A nanobody against a cysteine-rich CPCC domain protein

An exposed phenylalanine, set on a strand with a leucine and a glutamate nearby, marks this site on a cysteine-rich CPCC domain-containing protein from Bacteroidota. The binder is a nanobody, numbered sequentially along its chain. All structures and outcomes here are computed predictions, and none is measured.

Target sequence: MSNKNNKKHACPCCGYYTLNDNVGHTFQLCLVCYWEDDGIQFGDPSYEGGANRVSLIQAKENFKSFGASEREFLQYVRRPLKEEN

Starting nanobody: QVQLQESGGGLVQPGGSLRLSCAASGSVFSIIKTGWYRQAPGKQRELVAAINSDGRILYADSVKGRFTISRDNAKNTVYLQMNSLKPEDTAVYYCTAVDEDTGKRYWGQGTQVTVSS

Predicted complex (target, then binder):
């Protein structure tokens, strides 16, 4: 049963559809990669030290390498749900 | 399903101190990250400080050394001690929490902090 009225949005770090609102303005936490949707870092992907210690560029690389936005979050992340693909 | 109640804001002179409190109620068992954001007029809401359930703390560079976040888990309350306040700290301060099951972020209604001579 799919529901288009509650559209999820792709996390800019991992690409899974985990975010509930307009990406870049939500401050929501992606549970798959533990990226926090910080508008400053969304608008400037090289910016470090926002809500996420690492930049969006670095977080993407980290996710590909070890599965989280930062290594210290590996204990908190989860695999994407079926509906998040 | 989670309610956040801030207190402790107000008017203070430069160099002064304030302590903000935020009590969480409702379905608090799944809260994994709590903290404070602030928003000045015409600016984006920005991180001030956050603390994980395991005690990891993050501060914005602009407040390091002046602000201290702490937590009382028995009371489901997070605190922000703000020392050496500057006019640029003037903003509405929002308590925030993240639900680990949904990733949804909850916000309090905000408390005004004004630093002015």
């Amino acid at each position: 049963m799919s529901n288009k009225n509650n559209k999820k949005h792709a996390c800019p770090c991992c690409g899974y559809y985990t975010l509930n609102d307009n990406v870049g303005h939500t401050f929501q936490l992606c549970l798959v990669c533990y990226w926090e949707d910080d508008g400053i870092q969304f608008g400037d992907p090289s910016y470090e030290g926002g809500a996420n210690r690492v930049s969006l560029i670095q977080a993407k690389e980290n996710f590909k390498s070890f599965g989280a936005s930062e290594r210290e979050f590996l204990q908190y992340v989860r695999r994407p749900l079926k509906e998040e693909n | 399903q989670v309610q956040l109640q801030e207190s402790g804001g107000g008017l203070v002179q430069p160099g002064g101190s304030l302590r903000l409190s935020c009590a969480a109620s409702g379905s608090v068992f799944s809260i994994i990250k709590t903290g404070w954001y602030r928003q000045a007029p015409g600016k984006q809401r920005e991180l001030v400080a956050a603390i994980n359930s395991d005690g990891r703390i993050l501060y914005a560079d602009s407040v390091k050394g002046r602000f201290t976040i702490s937590r009382d888990n028995a009371k489901n309350t997070v605190y922000l001690q703000m020392n050496s306040l500057k006019p640029e700290d003037t903003a509405v301060y929002y308590c925030t929490a993240v639900d680990e099951d949904t990733g949804k972020r909850y916000w309090g209604q905000g408390t005004q902090v004004t630093v002015s001579s």

In the starting design, our first reference, the binder's Tyr37, Arg45, Arg105 and Trp107 surround that phenylalanine, Phe27. The target's Glu36 forms salt bridges with Lys33 and Arg105, while CDR2 reaches its helical Glu72 and Tyr76.

The G103L variant is a weaker predicted binder than the reference. Gly103 in CDR3 makes a backbone hydrogen bond with the target's Leu29, and with leucine there the complex cannot be modelled reliably.

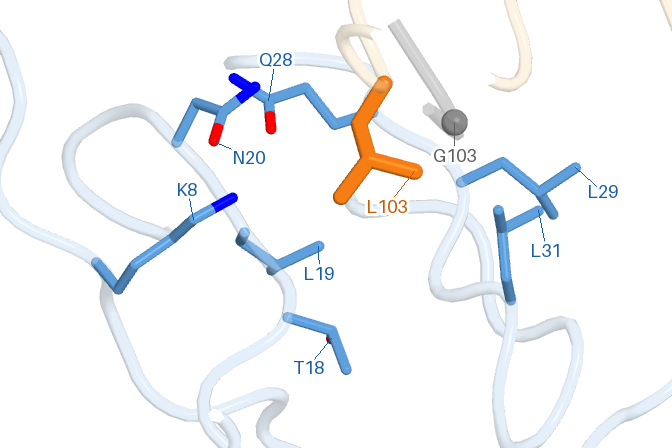
G103L near the target's Gln28, Leu29 and Leu31, with the old side chain gray, the new one orange and target residues blue. Only one of the repeated predictions is pictured each time, with dashes for its possible hydrogen bonds; the text counts only contacts that most of the models share.

With D54A+V98L+R105W, predicted engagement of the target wanes, and no dependable pose emerges. Asp54 had hydrogen-bonded to the target's Tyr76, Val98 had rested against Leu29, and Arg105 had held Phe27 and Glu36. Lost polar bonds or added bulk could each be responsible.

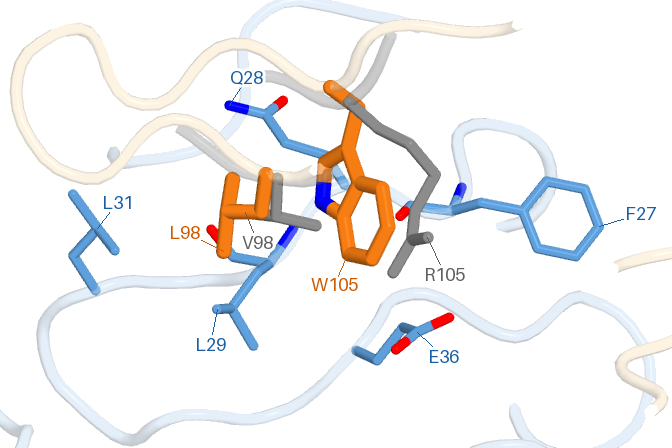
R105W and V98L, overlaid on the reference pose, with the target's Phe27, Leu29 and Glu36.

For R56Y+G103S+R105F, the prediction is a loss of affinity, with the binder's placement uncertain. Aromatic rings cannot reproduce the salt bridges from Arg56 and Arg105 to the target's Glu72 and Glu36, but Gly103 changes too, so the blame cannot be assigned.

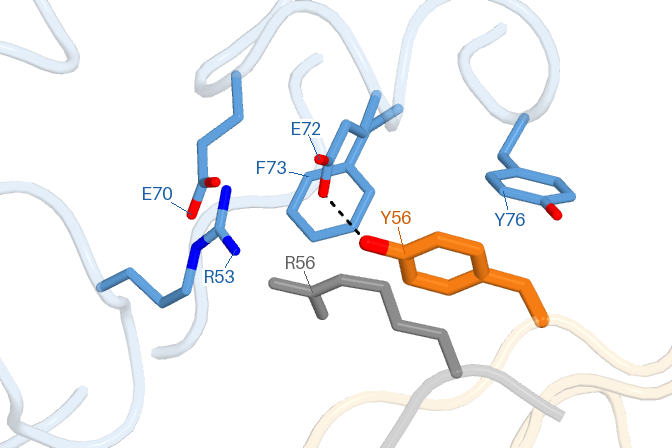
R56Y near the target's Arg53, Glu72 and Phe73.

Relative to the reference, G103A makes a poorer predicted binder. Even a methyl group at the backbone contact with the target's Leu29 leaves the pose unresolved. Glycine may permit a close approach or loop shape that this arrangement needs.

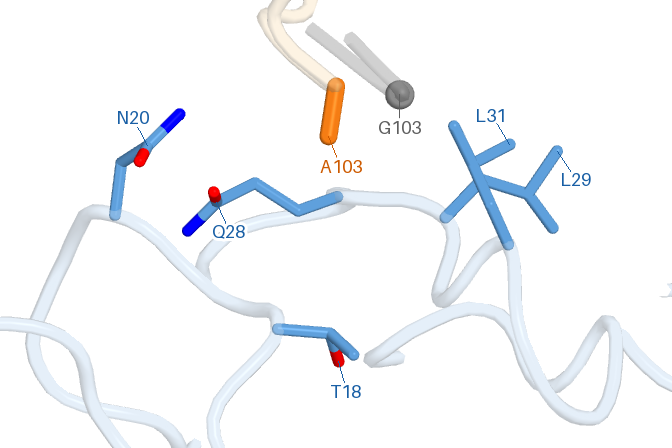
G103A beside the target's Gln28, Leu29 and Leu31.

The G103K variant is also modelled as a weaker binder. A long, charged side chain replaces the glycine beside the target's hydrophobic Leu29, and again no trustworthy complex results.

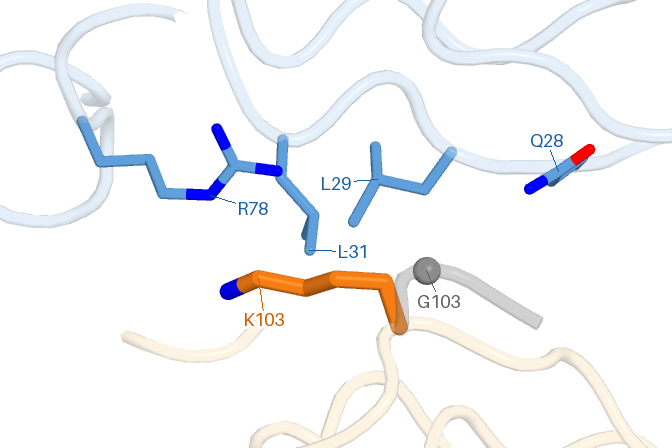
G103K, overlaid on the reference pose, near the target's Leu29, Leu31 and Arg78.

With R56I, predicted engagement is essentially unchanged. Arg56 gives up its salt bridge to the target's Glu72, which isoleucine only grazes. That pairing apparently adds little, as is common for exposed salt bridges. The reference keeps arginine.

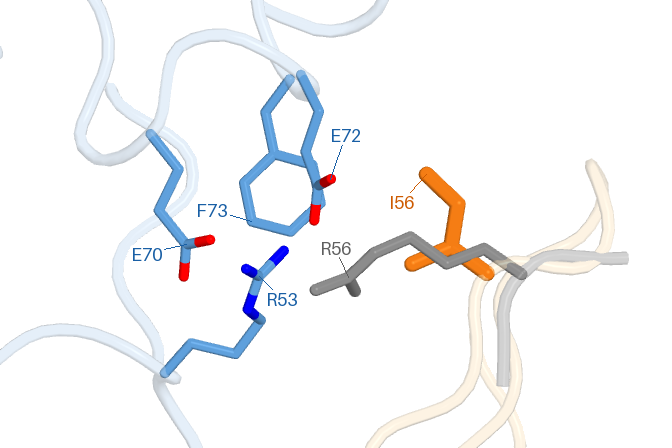
R56I with the target's Arg53, Glu72 and Phe73.

For K33L, the computed outcome is lower affinity. Leucine cannot replace the salt bridge from this CDR1 lysine to the target's Glu36, and the docking becomes uncertain. This charge pair seems to matter more.

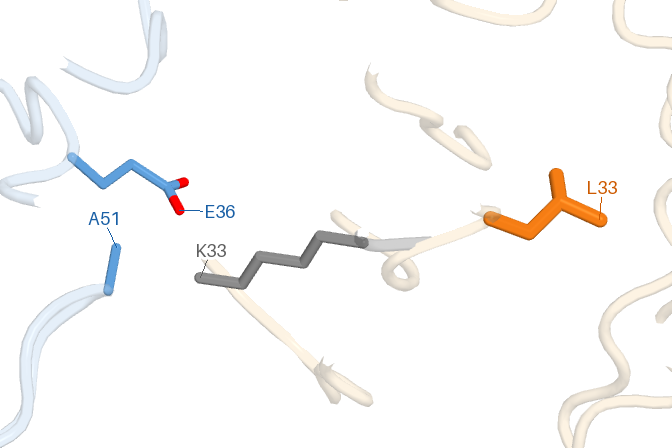
K33L, overlaid on the reference pose, with the target's Glu36 and Ala51.

K33E likewise makes a poorer predicted binder, with no settled pose. It puts a carboxylate where the target's Glu36 had a positive partner. Together, the neutral and acidic replacements suggest that the positive charge itself is useful.

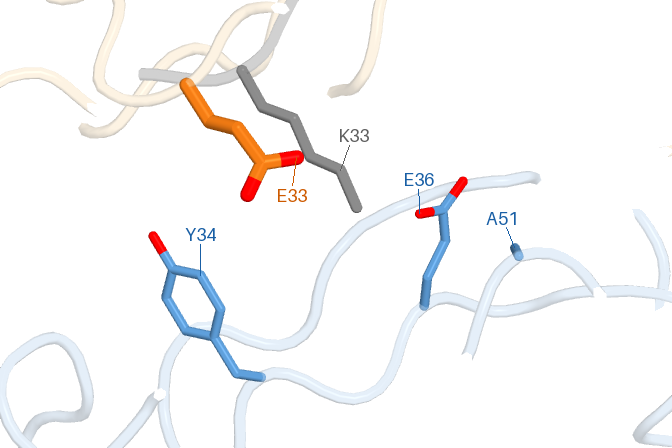
K33E with the target's Tyr34, Glu36 and Ala51.

The N52F variant is a stronger predicted binder. Asn52 in CDR2 scarcely reaches the target's Tyr76, whereas phenylalanine lies against Tyr34, Phe73 and Tyr76, probably covering an underused aromatic patch. The binder's Arg56 and Leu58 also gain packing against Gln75 and Phe73, respectively. This becomes the reference.

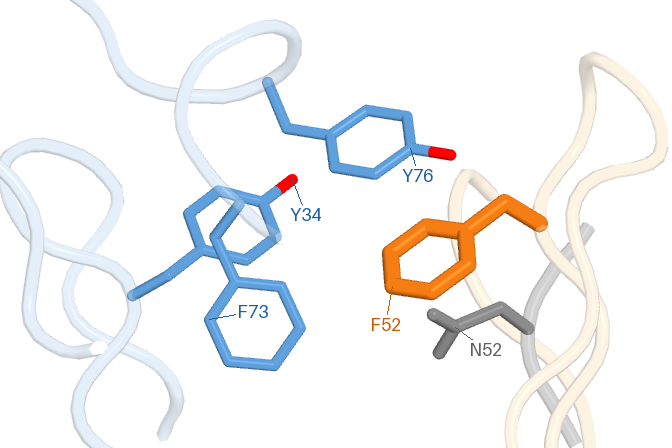
N52F among the target's Tyr34, Phe73 and Tyr76.

With D54S+D101L+R105D, predicted engagement falls sharply and the pose is unreliable. Asp54 had hydrogen-bonded to the target's Gln75 and Tyr76, while Asp101 only brushed Leu31. Turning Arg105 into an acid beside the target's Glu36 is a plausible cause, though it is not isolated.

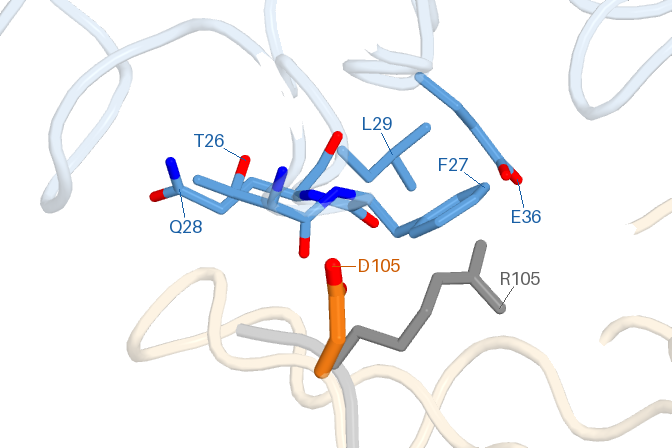
R105D, overlaid on the reference pose, with the target's Phe27, Leu29 and Glu36.

For D101Y, the prediction is a gain of affinity. Like the aspartate, this CDR3 tyrosine only skims the target's Leu31, and the binder's Phe52 loses its packing against Tyr34, so the contacts do not explain the gain. Tyr101 is carried forward.

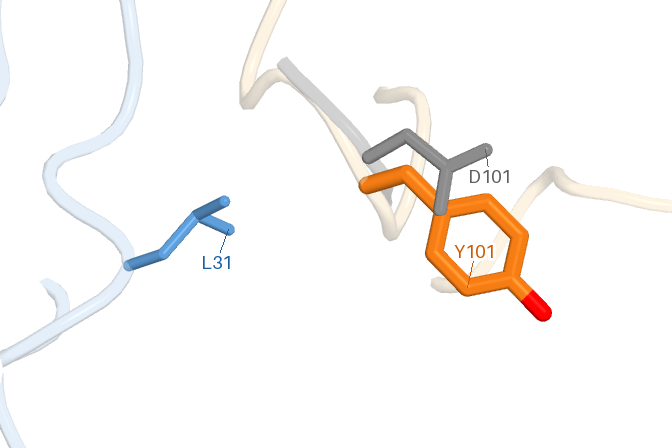
D101Y beside the target's Leu31.

F52L+L58Y+Y101R makes a much poorer predicted binder than the reference. Leu52 still meets the target's Phe73 and Tyr76, Tyr58 keeps the contacts with Arg53 and Phe73 while adding a hydrogen bond to Glu72, and Arg101 stays marginal at Leu31. However, the framework's Glu46 and Leu47 lose their hold on the target's Gly50, and Leu47 also leaves Arg53. Those losses may outweigh the new bond.

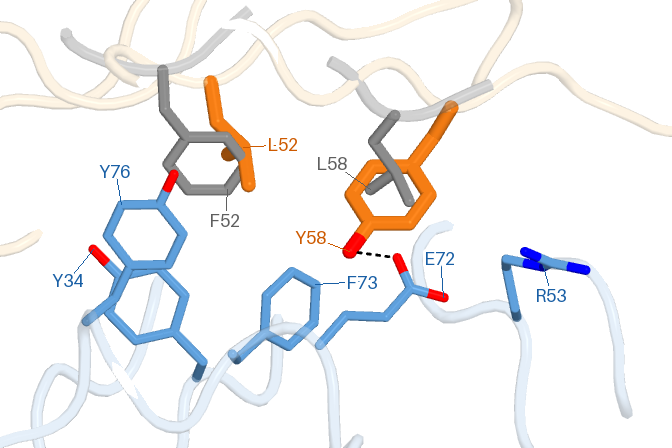
L58Y and F52L with the target's Arg53, Glu72, Phe73 and Tyr76.

The variant with F52L alone is a stronger predicted binder and becomes the reference. Leucine touches the same target residues as phenylalanine, Phe73 and Tyr76, and may simply fit them more easily in this pose. The preceding loss therefore probably involves L58Y, Y101R or the combination.

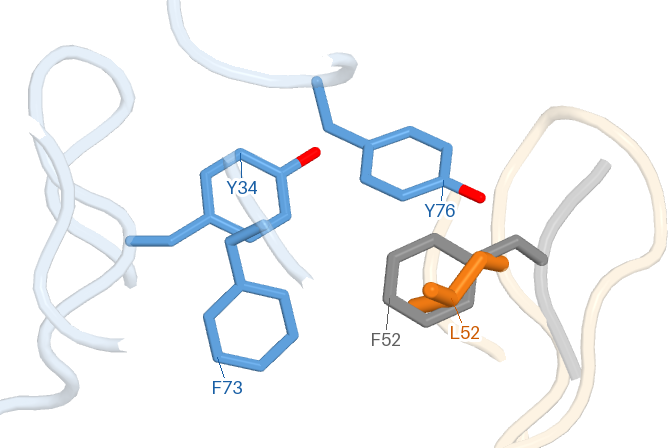
F52L with the target's Tyr34, Phe73 and Tyr76.

With L52F+R56S+G103L, predicted engagement intensifies, and the binder shifts on the target. Phe52 now lies against the target's Arg53 and Phe73, leaving Tyr76. Ser56 hydrogen-bonds to Arg53, where arginine had only grazed Gln75 and Tyr76. Leu103 trades the glycine's backbone bond for packing against Leu29, Leu31 and Tyr34.

In CDR1, Ile32 gains the target's Phe73 and Tyr76, and Lys33 bonds to the backbone of Ala51. The framework's Tyr37, Gln44 and Glu46 lose packing against Ala51, Ile40 and Gly50, respectively. G103L was unfavorable alone in the starting design, so the shift or the changed neighbors may be what makes room for it. No single replacement can take the credit, and all three enter the reference.

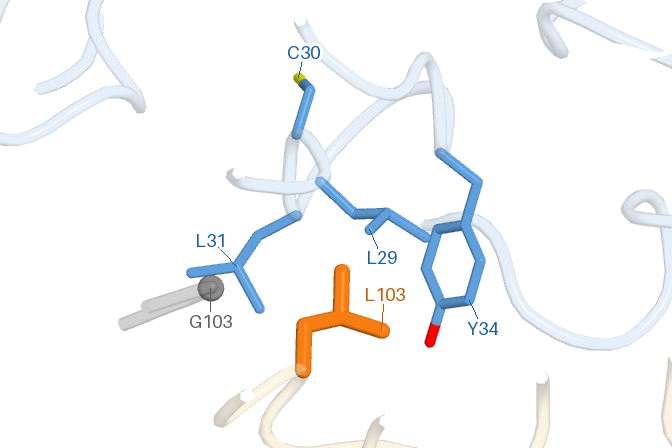
G103L with the target's Leu29, Cys30, Leu31 and Tyr34.

For F52Y, the computed outcome is a large loss of affinity. The ring still meets the target's Arg53 and Phe73, but its hydroxyl gains no hydrogen bond to the target. The binder's Tyr101 loses the contact it had acquired with Tyr76, while Ile32 and Tyr37 pick up Tyr34 and Ala51. An unsatisfied hydroxyl could be costly here, though the contacts hardly account for so large a drop.

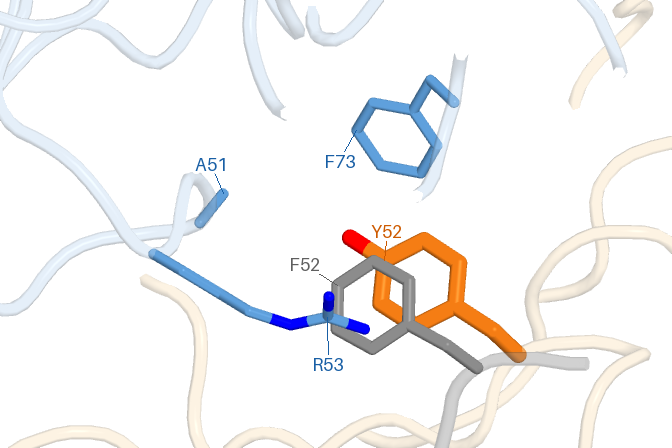
F52Y with the target's Ala51, Arg53 and Phe73.

Relative to the reference, R105F makes a far poorer predicted binder, with no credible pose. Arg105 stacks against the target's Phe27, hydrogen-bonds to its backbone and pairs with Glu36. Phenylalanine could supply only the packing, which suggests that the polar bonds are central, consistent with the earlier losses whenever this arginine was replaced.

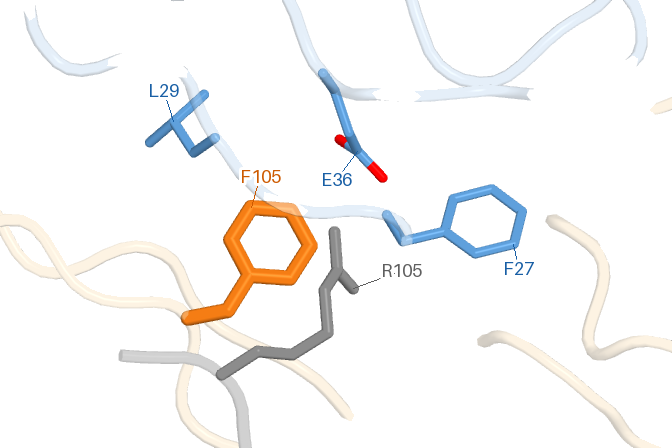
R105F near the target's Phe27, Leu29 and Glu36.

The best design overall carries N52F+R56S+D101Y+G103L. Its interface is modelled with confidence, and its predicted binding is far stronger than that of the start.

Final nanobody: QVQLQESGGGLVQPGGSLRLSCAASGSVFSIIKTGWYRQAPGKQRELVAAIFSDGSILYADSVKGRFTISRDNAKNTVYLQMNSLKPEDTAVYYCTAVDEYTLKRYWGQGTQVTVSS

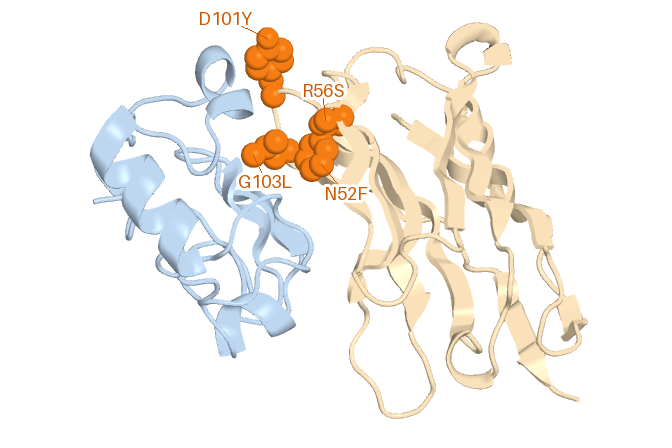
The final complex, with the target pale blue, the binder pale orange and side chains that differ from the start as orange spheres.

The predictions favor a binder that encloses the target's Phe27 with Tyr37, Arg45, Arg105 and Trp107, and meets Glu36 with the positive charges of Lys33 and Arg105. Hydrophobic or acidic replacements at 33 and 105 are best avoided. The target's Phe73 and Tyr76 suit nonpolar partners, such as the binder's Ile32 and a leucine or phenylalanine at 52, depending on the pose. Tyrosine is favored over aspartate at 101 but strongly disfavored at 52 in the final pose.

Position 56 can do without its salt bridge, and in the final pose Ser56 and Asp54 give the target's Arg53 polar partners. Position 103 depends on context: the starting arrangement favors glycine, while the shifted one accommodates a leucine that joins Val98 against the target's Leu29 and reaches on to Leu31 and Tyr34.